Substitutions in a minibinder against dephospho-CoA kinase

A lysine just past a glycine-rich phosphate-binding loop is the landmark of this site on dephospho-CoA kinase from Pseudomonadota. The site extends from there across helices that mix hydrophobic patches with many charged side chains.

Target sequence: MRKLENTEPFRIGLTGGIASGKSLIANYFEELGVPVIDTDVIARELVEPGSPALNEIRQMFGDRVIAVDGGLNRAALRTIVFADEGERRKLEGLLHPLIREETMRQSASAGGRYQIIVVPLLAESPMRESMDRILVVDVPKALQLERLLARDAENKAQAERIIASQASREERLAIADDVINNDGSLELARQRVAELHRRYERLAALR

Starting binder, 76 residues in three helices: SSQELVMAFQILKLLFEDVSPSEAISFFDRFVDILRRDYRRRRDDDDDDDDDEEFERFLDRLRSDFLERLYDRRNR

In silico complex, binder last:
């Protein structure tokens, strides 16, 4: 008889394309009380002033990589790692285990009936194997283009090249267990998140 | 491996949080050139032509993810 409660977190991997509104969708889950863990946020937090990882970076690369405010001197570190593959691999070898370890620590302690984990390039990430379901935020290409041009730090030709990358969108959709369209109003997006929330609570309870 | 490259790009995004999107795109393109040179050096040992196409498609996915994060940070 194996009626032990499942103590593993139920993890939903969240991904989406450029200008899809992935952060908005993640925020709506968070408003419902769902833990949201973003690995890019963790990476940034690990190198904030006073962190042990930042001190290790200083010891590895020298004081030049520490800014006057005590944070990471990104310009100095870019120069080092762009000039030398070995230096780049040292930085990667330090940070990758720390990011992964902190992500799993936050996941293990966050609780919730289920969790949202935001991971870059989820299809290619080692974190994919830790996900129970994959949620893709999708929008029509025309809307992605419209949103990119409205922000406009980029020229139109570049935005169109990004949108034309069909392999990237096809790759995300191929791994999706669920798709949420963010092509309407904010209220419609909130309603769609609420529907997924009820589904994920049921799935987490039934495992 | 592609897992190593995904992790490398997480570090890359971290390193470019302090520059404009235009500057970040320029640095991204330089970094991709470095990755192509590294790939070509290692390719001579074991790879075939289908692997070359898969590598370029993977670089397109990295580019899309990198630009998505630039957009996201500007709107937060």
């Amino acid at each position: 008889m194996r009626k032990l409660e499942n103590t593993e977190p139920f993890r939903i991997g969240l991904t989406g394309g450029i200008a899809s509104g992935k952060s908005l969708i993640a925020n709506y889950f968070e408003e419902l009380g769902v833990p949201v863990i973003d690995t890019d946020v963790i990476a940034r937090e690990l190198v904030e002033p006073g962190s042990p990882a930042l001190n290790e970076i200083r010891q590895m690369f020298g004081d030049r990589v520490i800014a006057v405010d005590g944070g990471l001197n990104r310009a100095a570190l870019r120069t080092i790692v762009f000039a030398d593959e070995g230096e780049r691999r040292k930085l990667e070898g330090l940070l990758h285990p720390l990011i992964r370890e902190e992500t799993m620590r936050q996941s293990a302690s966050a609780g919730g009936r289920y969790q949202i984990i935001v991971v870059p390039l989820l299809a290619e990430s080692p974190m994919r194997e830790s996900m129970d379901r994959i949620l893709v935020v999708d929008v029509p290409k025309a809307l992605q283009l419209e949103r990119l041009l409205a922000r406009d730090a980029e020229n139109k030709a570049q935005a169109e090249r990004i949108i034309a990358s069909q392999a990237s969108r096809e790759e995300r959709l191929a791994i999706a267990d669920d798709v949420i369209n963010n092509d309407g109003s904010l209220e419609l997006a909130r309603q769609r998140v609420a529907e997924l929330h009820r589904r994920y609570e049921r799935l987490a309870a039934l495992r | 491996s592609s897992q190593e490259l995904v992790m490398a790009f997480q570090i890359l995004k971290l390193l470019f949080e302090d520059v404009s999107p235009s500057e970040a795109i320029s640095f991204f393109d330089r970094f991709v050139d470095i990755l192509r040179r590294d790939y070509r050096r290692r390719r001579d040992d074991d790879d075939d032509d289908d692997d070359d196409e898969e590598f370029e498609r993977f670089l397109d996915r990295l580019r899309s993810d990198f630009l998505e994060r630039l957009y996201d940070r500007r709107n937060r």

All structures and outcomes here are computed predictions, not measurements, and real binding may differ. Each variant is made from and compared with the reference, the best design so far.

1. Q10G, E17Q and Y71F together are predicted to be neutral. In helix 1, Gly10 gives up the hydrogen bonds of Gln10 to target Thr39 and Asp40. In the following loop, Gln17 trades salt bridges with target Arg44 and Arg74 for a hydrogen bond to the latter. In helix 3, Phe71 stays against target Leu148 but exchanges Arg151 for Asp152 and Ile162. New contacts from binder Phe27 and Ser64 may offset the losses. The starting design remains the reference.

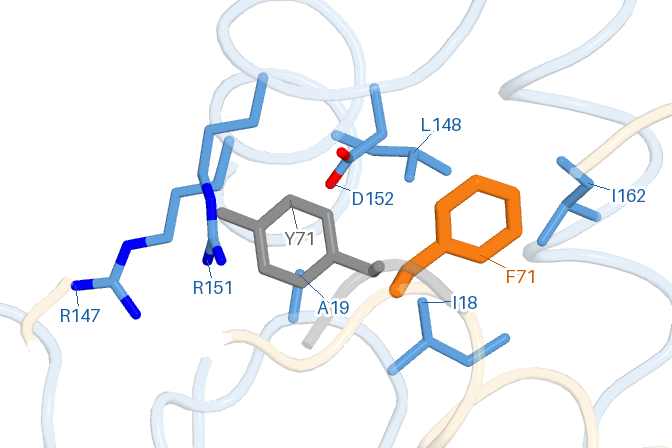
Y71F near target Leu148, Arg151, Asp152 and Ile162, with the old side chain gray, the new one orange and target residues blue. Each close-up shows one of several predicted models, with close polar atoms joined by dashes; some don't hold up in repeat predictions, and the text doesn't count them.

2. V6L with D18W gives a large predicted loss and is dropped. Leu6 in helix 1 still touches target Leu121 but shifts from Glu124 to Ser125. Trp18 in the loop lies against target Arg74, as the aspartate does, without the salt bridge to Arg78. Added bulk at either position may fit poorly, but the two effects cannot be separated.

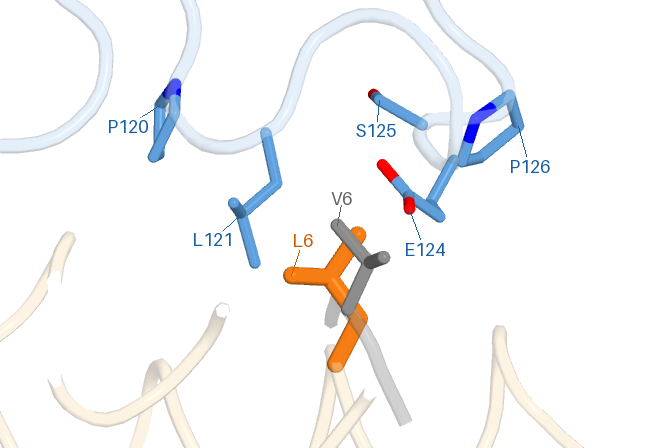
V6L beside target Leu121, Glu124 and Ser125.

3. F16Y and R61K leave the prediction about level, and the reference stands. Both preserve the chemistry. Tyr16 in helix 1 covers target Arg78 and Phe82 just as phenylalanine does. Lys61 in helix 3 keeps the salt bridge to target Glu124 and forms one with Glu171, while leaving Ser168.

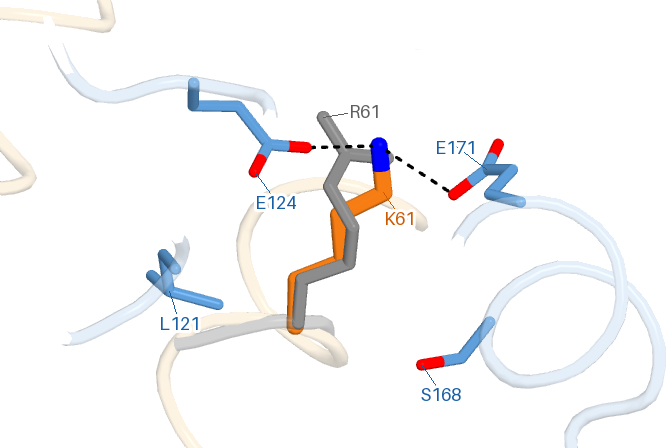
R61K with target Glu124, Ser168 and Glu171.

4. L14Y plus R74Q is predicted to be neutral and is not kept. Tyr14 in helix 1 retains target Arg44 and Val47, leaves Ala43 and adds a hydrogen bond to target Arg74, so a ring seems to fit here. The binder's own residue 74, in helix 3, goes from grazing target Arg151 to grazing Asp152.

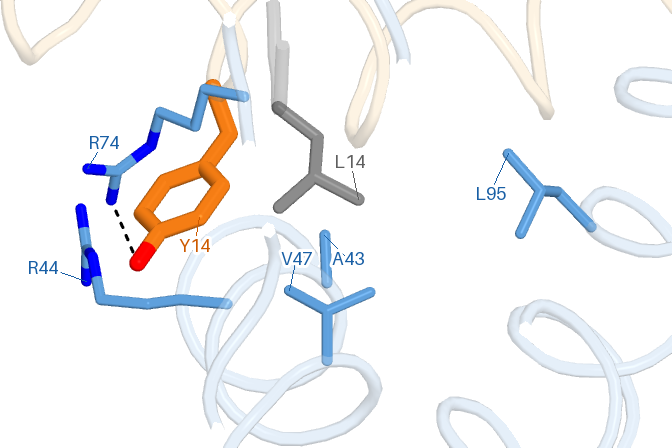
L14Y among target Ala43, Arg44, Val47 and Arg74.

5. M7L, L67K and E68M are predicted to be deleterious as a set and are discarded. Leu7 in helix 1 holds on to target His96 and adds Pro126. In helix 3, Lys67 stays on target Ile162 and pairs with Glu154, while Met68 remains against Gly17 and Ile18 but loses the salt bridge to Lys22, the landmark lysine. A nonpolar side chain may suit this phosphate-binding site poorly, though any of the substitutions could be responsible.

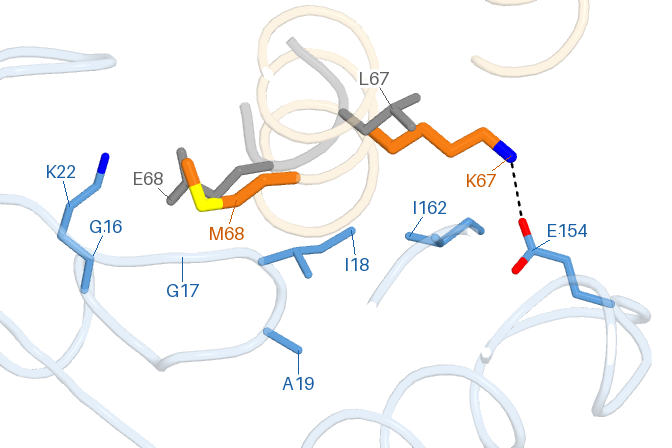
E68M and L67K with target Gly17, Ile18, Lys22, Glu154 and Ile162.

6. F27Y alone brings no appreciable predicted change. This helix 2 ring rests on target Phe82 in both forms, and the tyrosine also reaches Arg78. The hydroxyl appears tolerated without being useful, and the reference keeps Phe27.

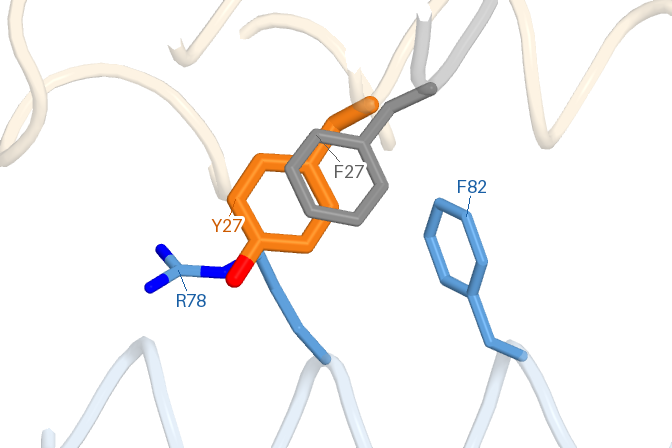
F27Y next to target Arg78 and Phe82.

7. P21V with R69Y yields a predicted gain and becomes the reference. Arg69 in helix 3 forms salt bridges with target Asp38 and Asp40 but sits close to the positive Lys22. Tyr69 lies against target Asp40 and hydrogen-bonds to Arg44, and binder Glu68 and Asp72 now pair with target Arg151. Relief of charge repulsion is a plausible cause. Position 21 in helix 2 has no stable target contact either way, but replacing a proline could help through the fold, so neither substitution gets sole credit.

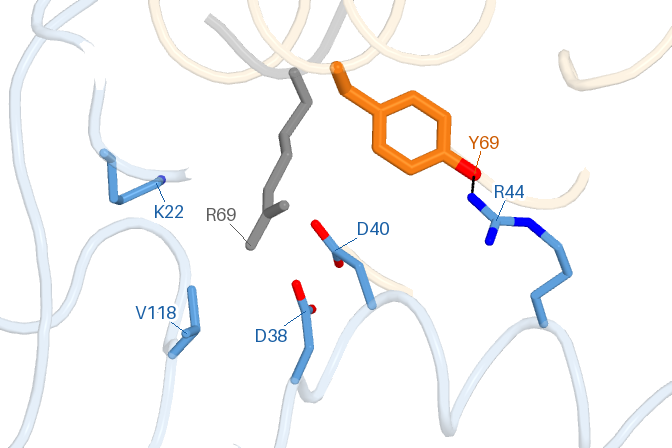
R69Y with target Lys22, Asp38, Asp40 and Arg44.

8. For E17D and D60S the predicted effect is neutral, and neither is carried forward. The shorter Asp17 preserves the salt bridge to target Arg44 and the contact with Arg74. Ser60 in helix 3 forfeits a salt bridge to target Arg161, but binder Arg63 also ceases to sit near that arginine, which may compensate.

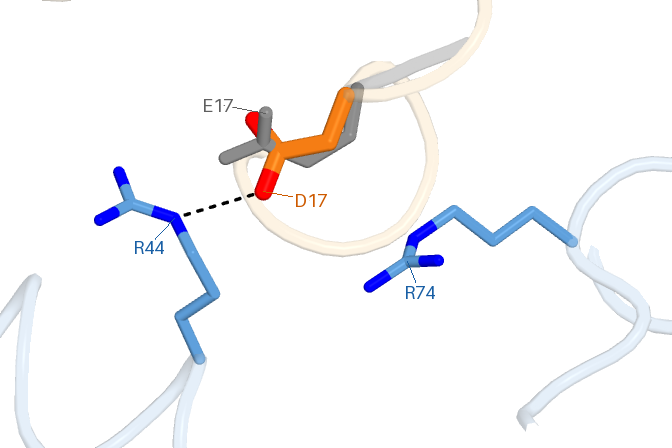
E17D beside target Arg44 and Arg74.

9. M7L and F31Y make little predicted difference, leaving the reference in place. Leu7 touches target His96 and Pro126 as methionine does, adding a backbone hydrogen bond to His96. Tyr31 in helix 2 keeps the ring's contacts with target Phe82 and Arg88. Tolerance of Leu7 here suggests that the loss in variant 5 owes more to L67K or E68M, although the background differs.

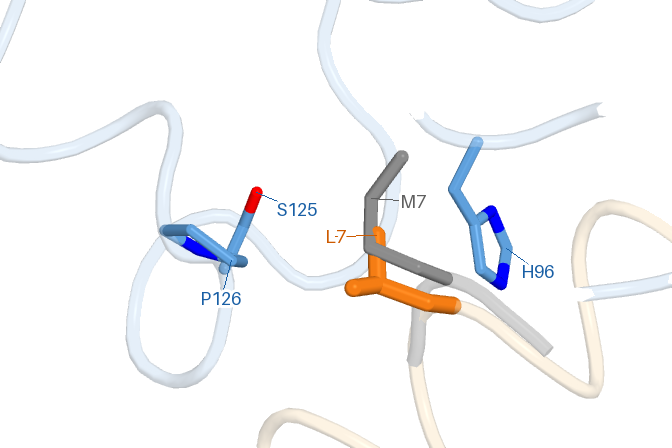
M7L with target His96, Ser125 and Pro126.

10. S2N, R57K and R61L are jointly predicted to be neutral and are set aside. Asn2, early in helix 1, turns a simple contact with target Glu124 into a hydrogen bond. In helix 3, Lys57 only brushes target Ala167, and Leu61 keeps Ser168 but loses the salt bridges to Glu124 and Glu171. Those ion pairs seem dispensable, unless Asn2 makes up for them.

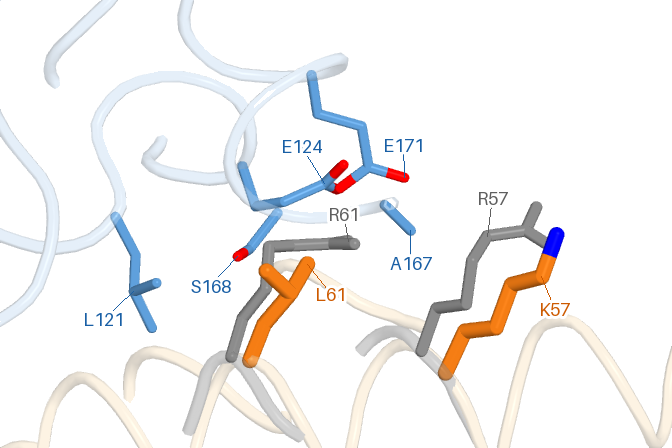
R61L and R57K near target Glu124, Ala167, Ser168 and Glu171.

11. L15D produces a predicted loss, so Leu15 stays. This helix 1 leucine nestles against target Leu77 and Arg78, with a backbone hydrogen bond to Arg78. Aspartate makes only glancing contact with target Arg74 and Arg78, and binder Leu14 loses its backbone hydrogen bond to target Arg74. Despite the nearby positive charges, the position appears to need hydrophobic packing, which the long aliphatic stem of an arginine can offer.

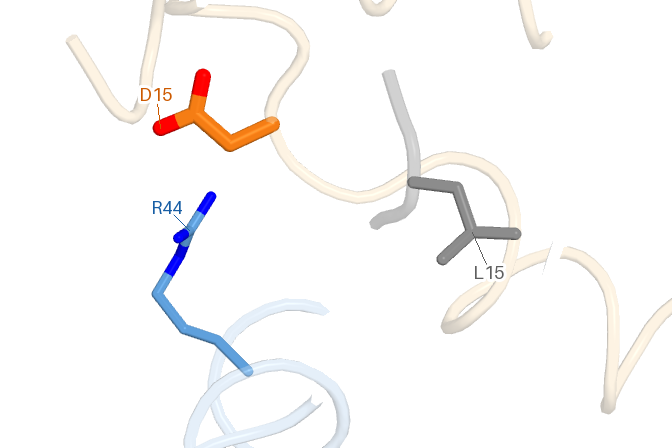
L15D with target Arg44, the old binder superimposed on the new pose.

12. L12M is predicted to be neutral. Leu12 in helix 1 has no persistent target contact in this reference, whereas methionine reaches target Phe82. Elsewhere, binder Asp72 loses its salt bridge to target Arg151. The extra reach brings no net advantage, and the substitution is not kept.

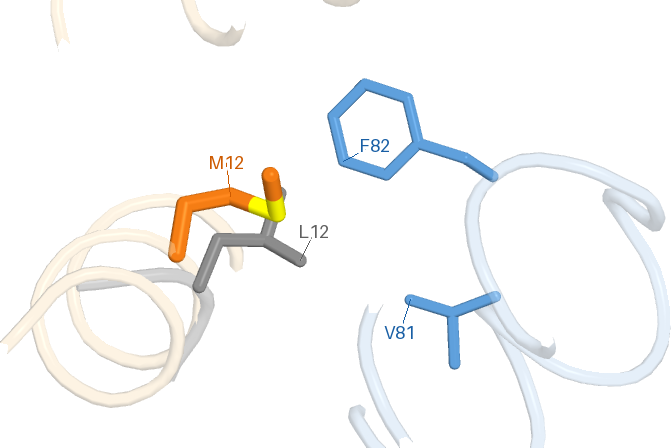
L12M beside target Val81 and Phe82.

13. With Q3E the prediction is essentially unchanged, and the reference stays. Glutamine and glutamate are similar in shape, and both lean on target Pro126 from the start of helix 1, a contact that seems indifferent to charge.

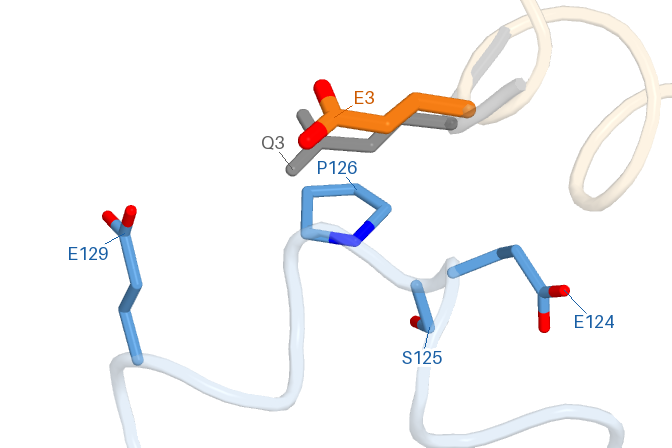
Q3E near target Glu124, Pro126 and Glu129.

14. Y71E is predicted to be beneficial and joins the reference. Tyr71 lies across target Leu148, Arg151 and Asp152, with a hydrogen bond to Asp152. Glu71 concentrates on Arg151, lying against it and forming a salt bridge. Charge pairing seems to be worth more here than broad aromatic contact. Distant contacts also shift: binder Arg42 regains a salt bridge with target Glu85, while binder Glu17 loses its bridge to target Arg44.

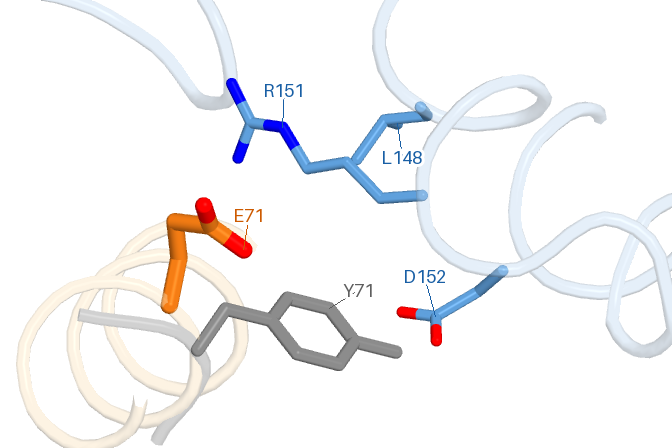
Y71E with target Leu148, Arg151 and Asp152.

15. E68Q gives neither a predicted gain nor a loss and is not adopted. In this reference, binder Glu68 only skims target Gly16, Gly17, Ile18 and Lys22, while Gln68 settles against Ile18. With no salt bridge left to lose, the negative charge appears unnecessary.

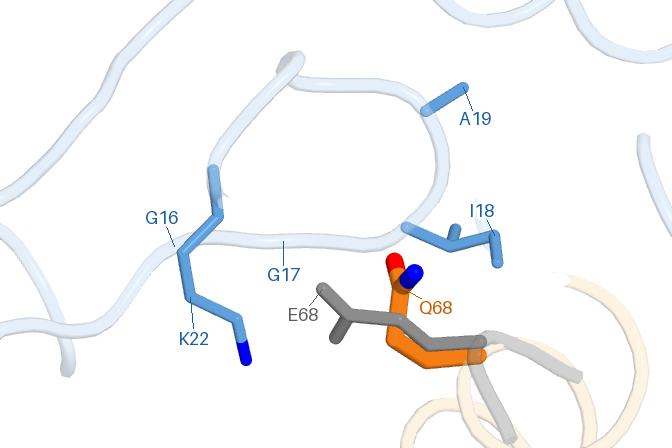
E68Q beside target Gly16, Gly17, Ile18, Ala19 and Lys22.

16. Q3E, V6I and E68Q combine to a neutral prediction, and the reference holds. Glu3 stays on target Pro126 and adds a salt bridge to Arg100, while Gln68, like the glutamate, only grazes the glycine-rich loop. Ile6 keeps valine's contacts with target Leu121 and Glu124, perhaps because both side chains are beta-branched.

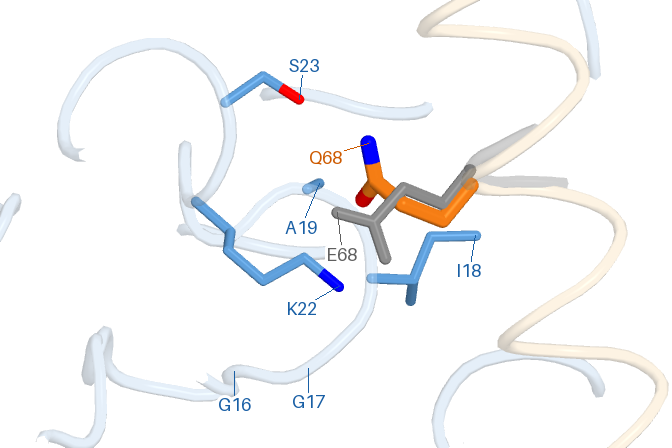
E68Q with target Gly17, Ile18, Ala19, Lys22 and Ser23.

17. D18Q, S64E and E68Q deliver a predicted gain, and all are carried forward. Glu64 in helix 3 retains serine's packing on target Ile18 and its hydrogen bond to that backbone, then extends to a hydrogen bond with Ser168 and a salt bridge with Arg172. Gln68 meets target Ile18 and hydrogen-bonds to the backbone of Ala19. Binder Gln18 stays on target Arg74 without the salt bridge to Arg78, so losing that bridge is unlikely to explain variant 2 alone. Since E68Q by itself is neutral, the new contacts point to S64E, but D18Q or a joint effect cannot be excluded.

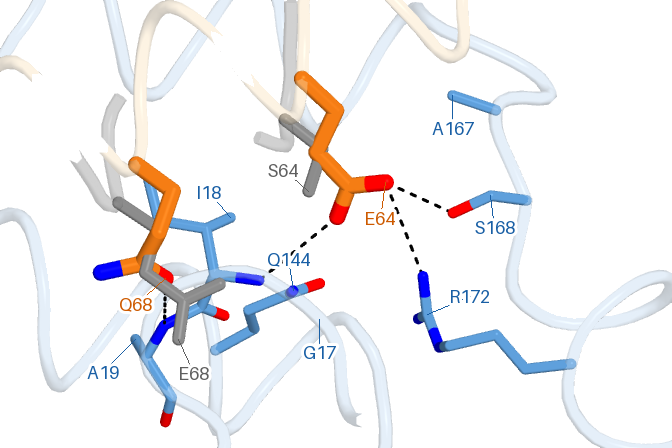
S64E and E68Q with target Ile18, Ala19, Ser168 and Arg172.

Variant 17 is the best design overall, carrying D18Q, P21V, S64E, E68Q, R69Y and Y71E. It shows a large predicted gain over the start, and its interface is modelled with confidence.

Final sequence: SSQELVMAFQILKLLFEQVSVSEAISFFDRFVDILRRDYRRRRDDDDDDDDDEEFERFLDRLREDFLQYLEDRRNR

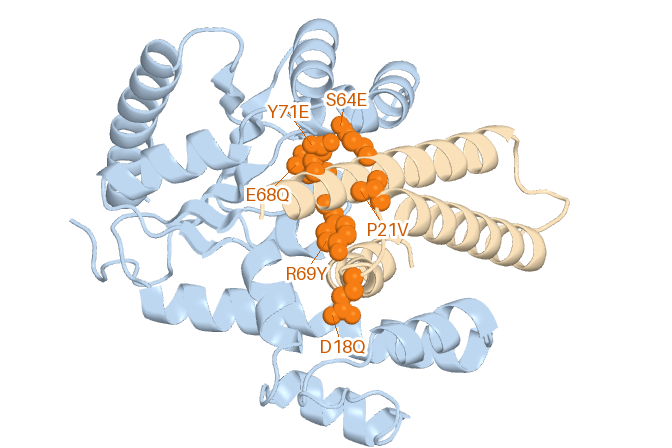
The final complex, with the target pale blue, the binder pale orange and side chains that differ from the start as orange spheres.

The predictions favor a binder whose first helix presents a hydrophobic face: Val6 against target Leu121, Met7 against His96 and Pro126, Ile11 against Leu95 and Ile99, Leu14 against Ala43 and Arg44, and Leu15 against Leu77 and Arg78. Aromatic rings at binder positions 16, 27 and 31 surround target Phe82, where phenylalanine and tyrosine appear equally acceptable. Conservative substitutions on these surfaces are mostly neutral.

Every predicted gain includes a substitution in helix 3 that appears to suit the local charge. The clearest is glutamate at 71, facing target Arg151. Glutamate at 64, reaching target Arg172, and an uncharged tyrosine at 69, replacing an arginine near target Lys22, are each favored in combination with other substitutions. Position 68 accepts glutamate or glutamine beside the glycine-rich loop. The predictions disfavor aspartate in place of Leu15, the pairing of Leu6 with Trp18, and probably Lys67 together with Met68.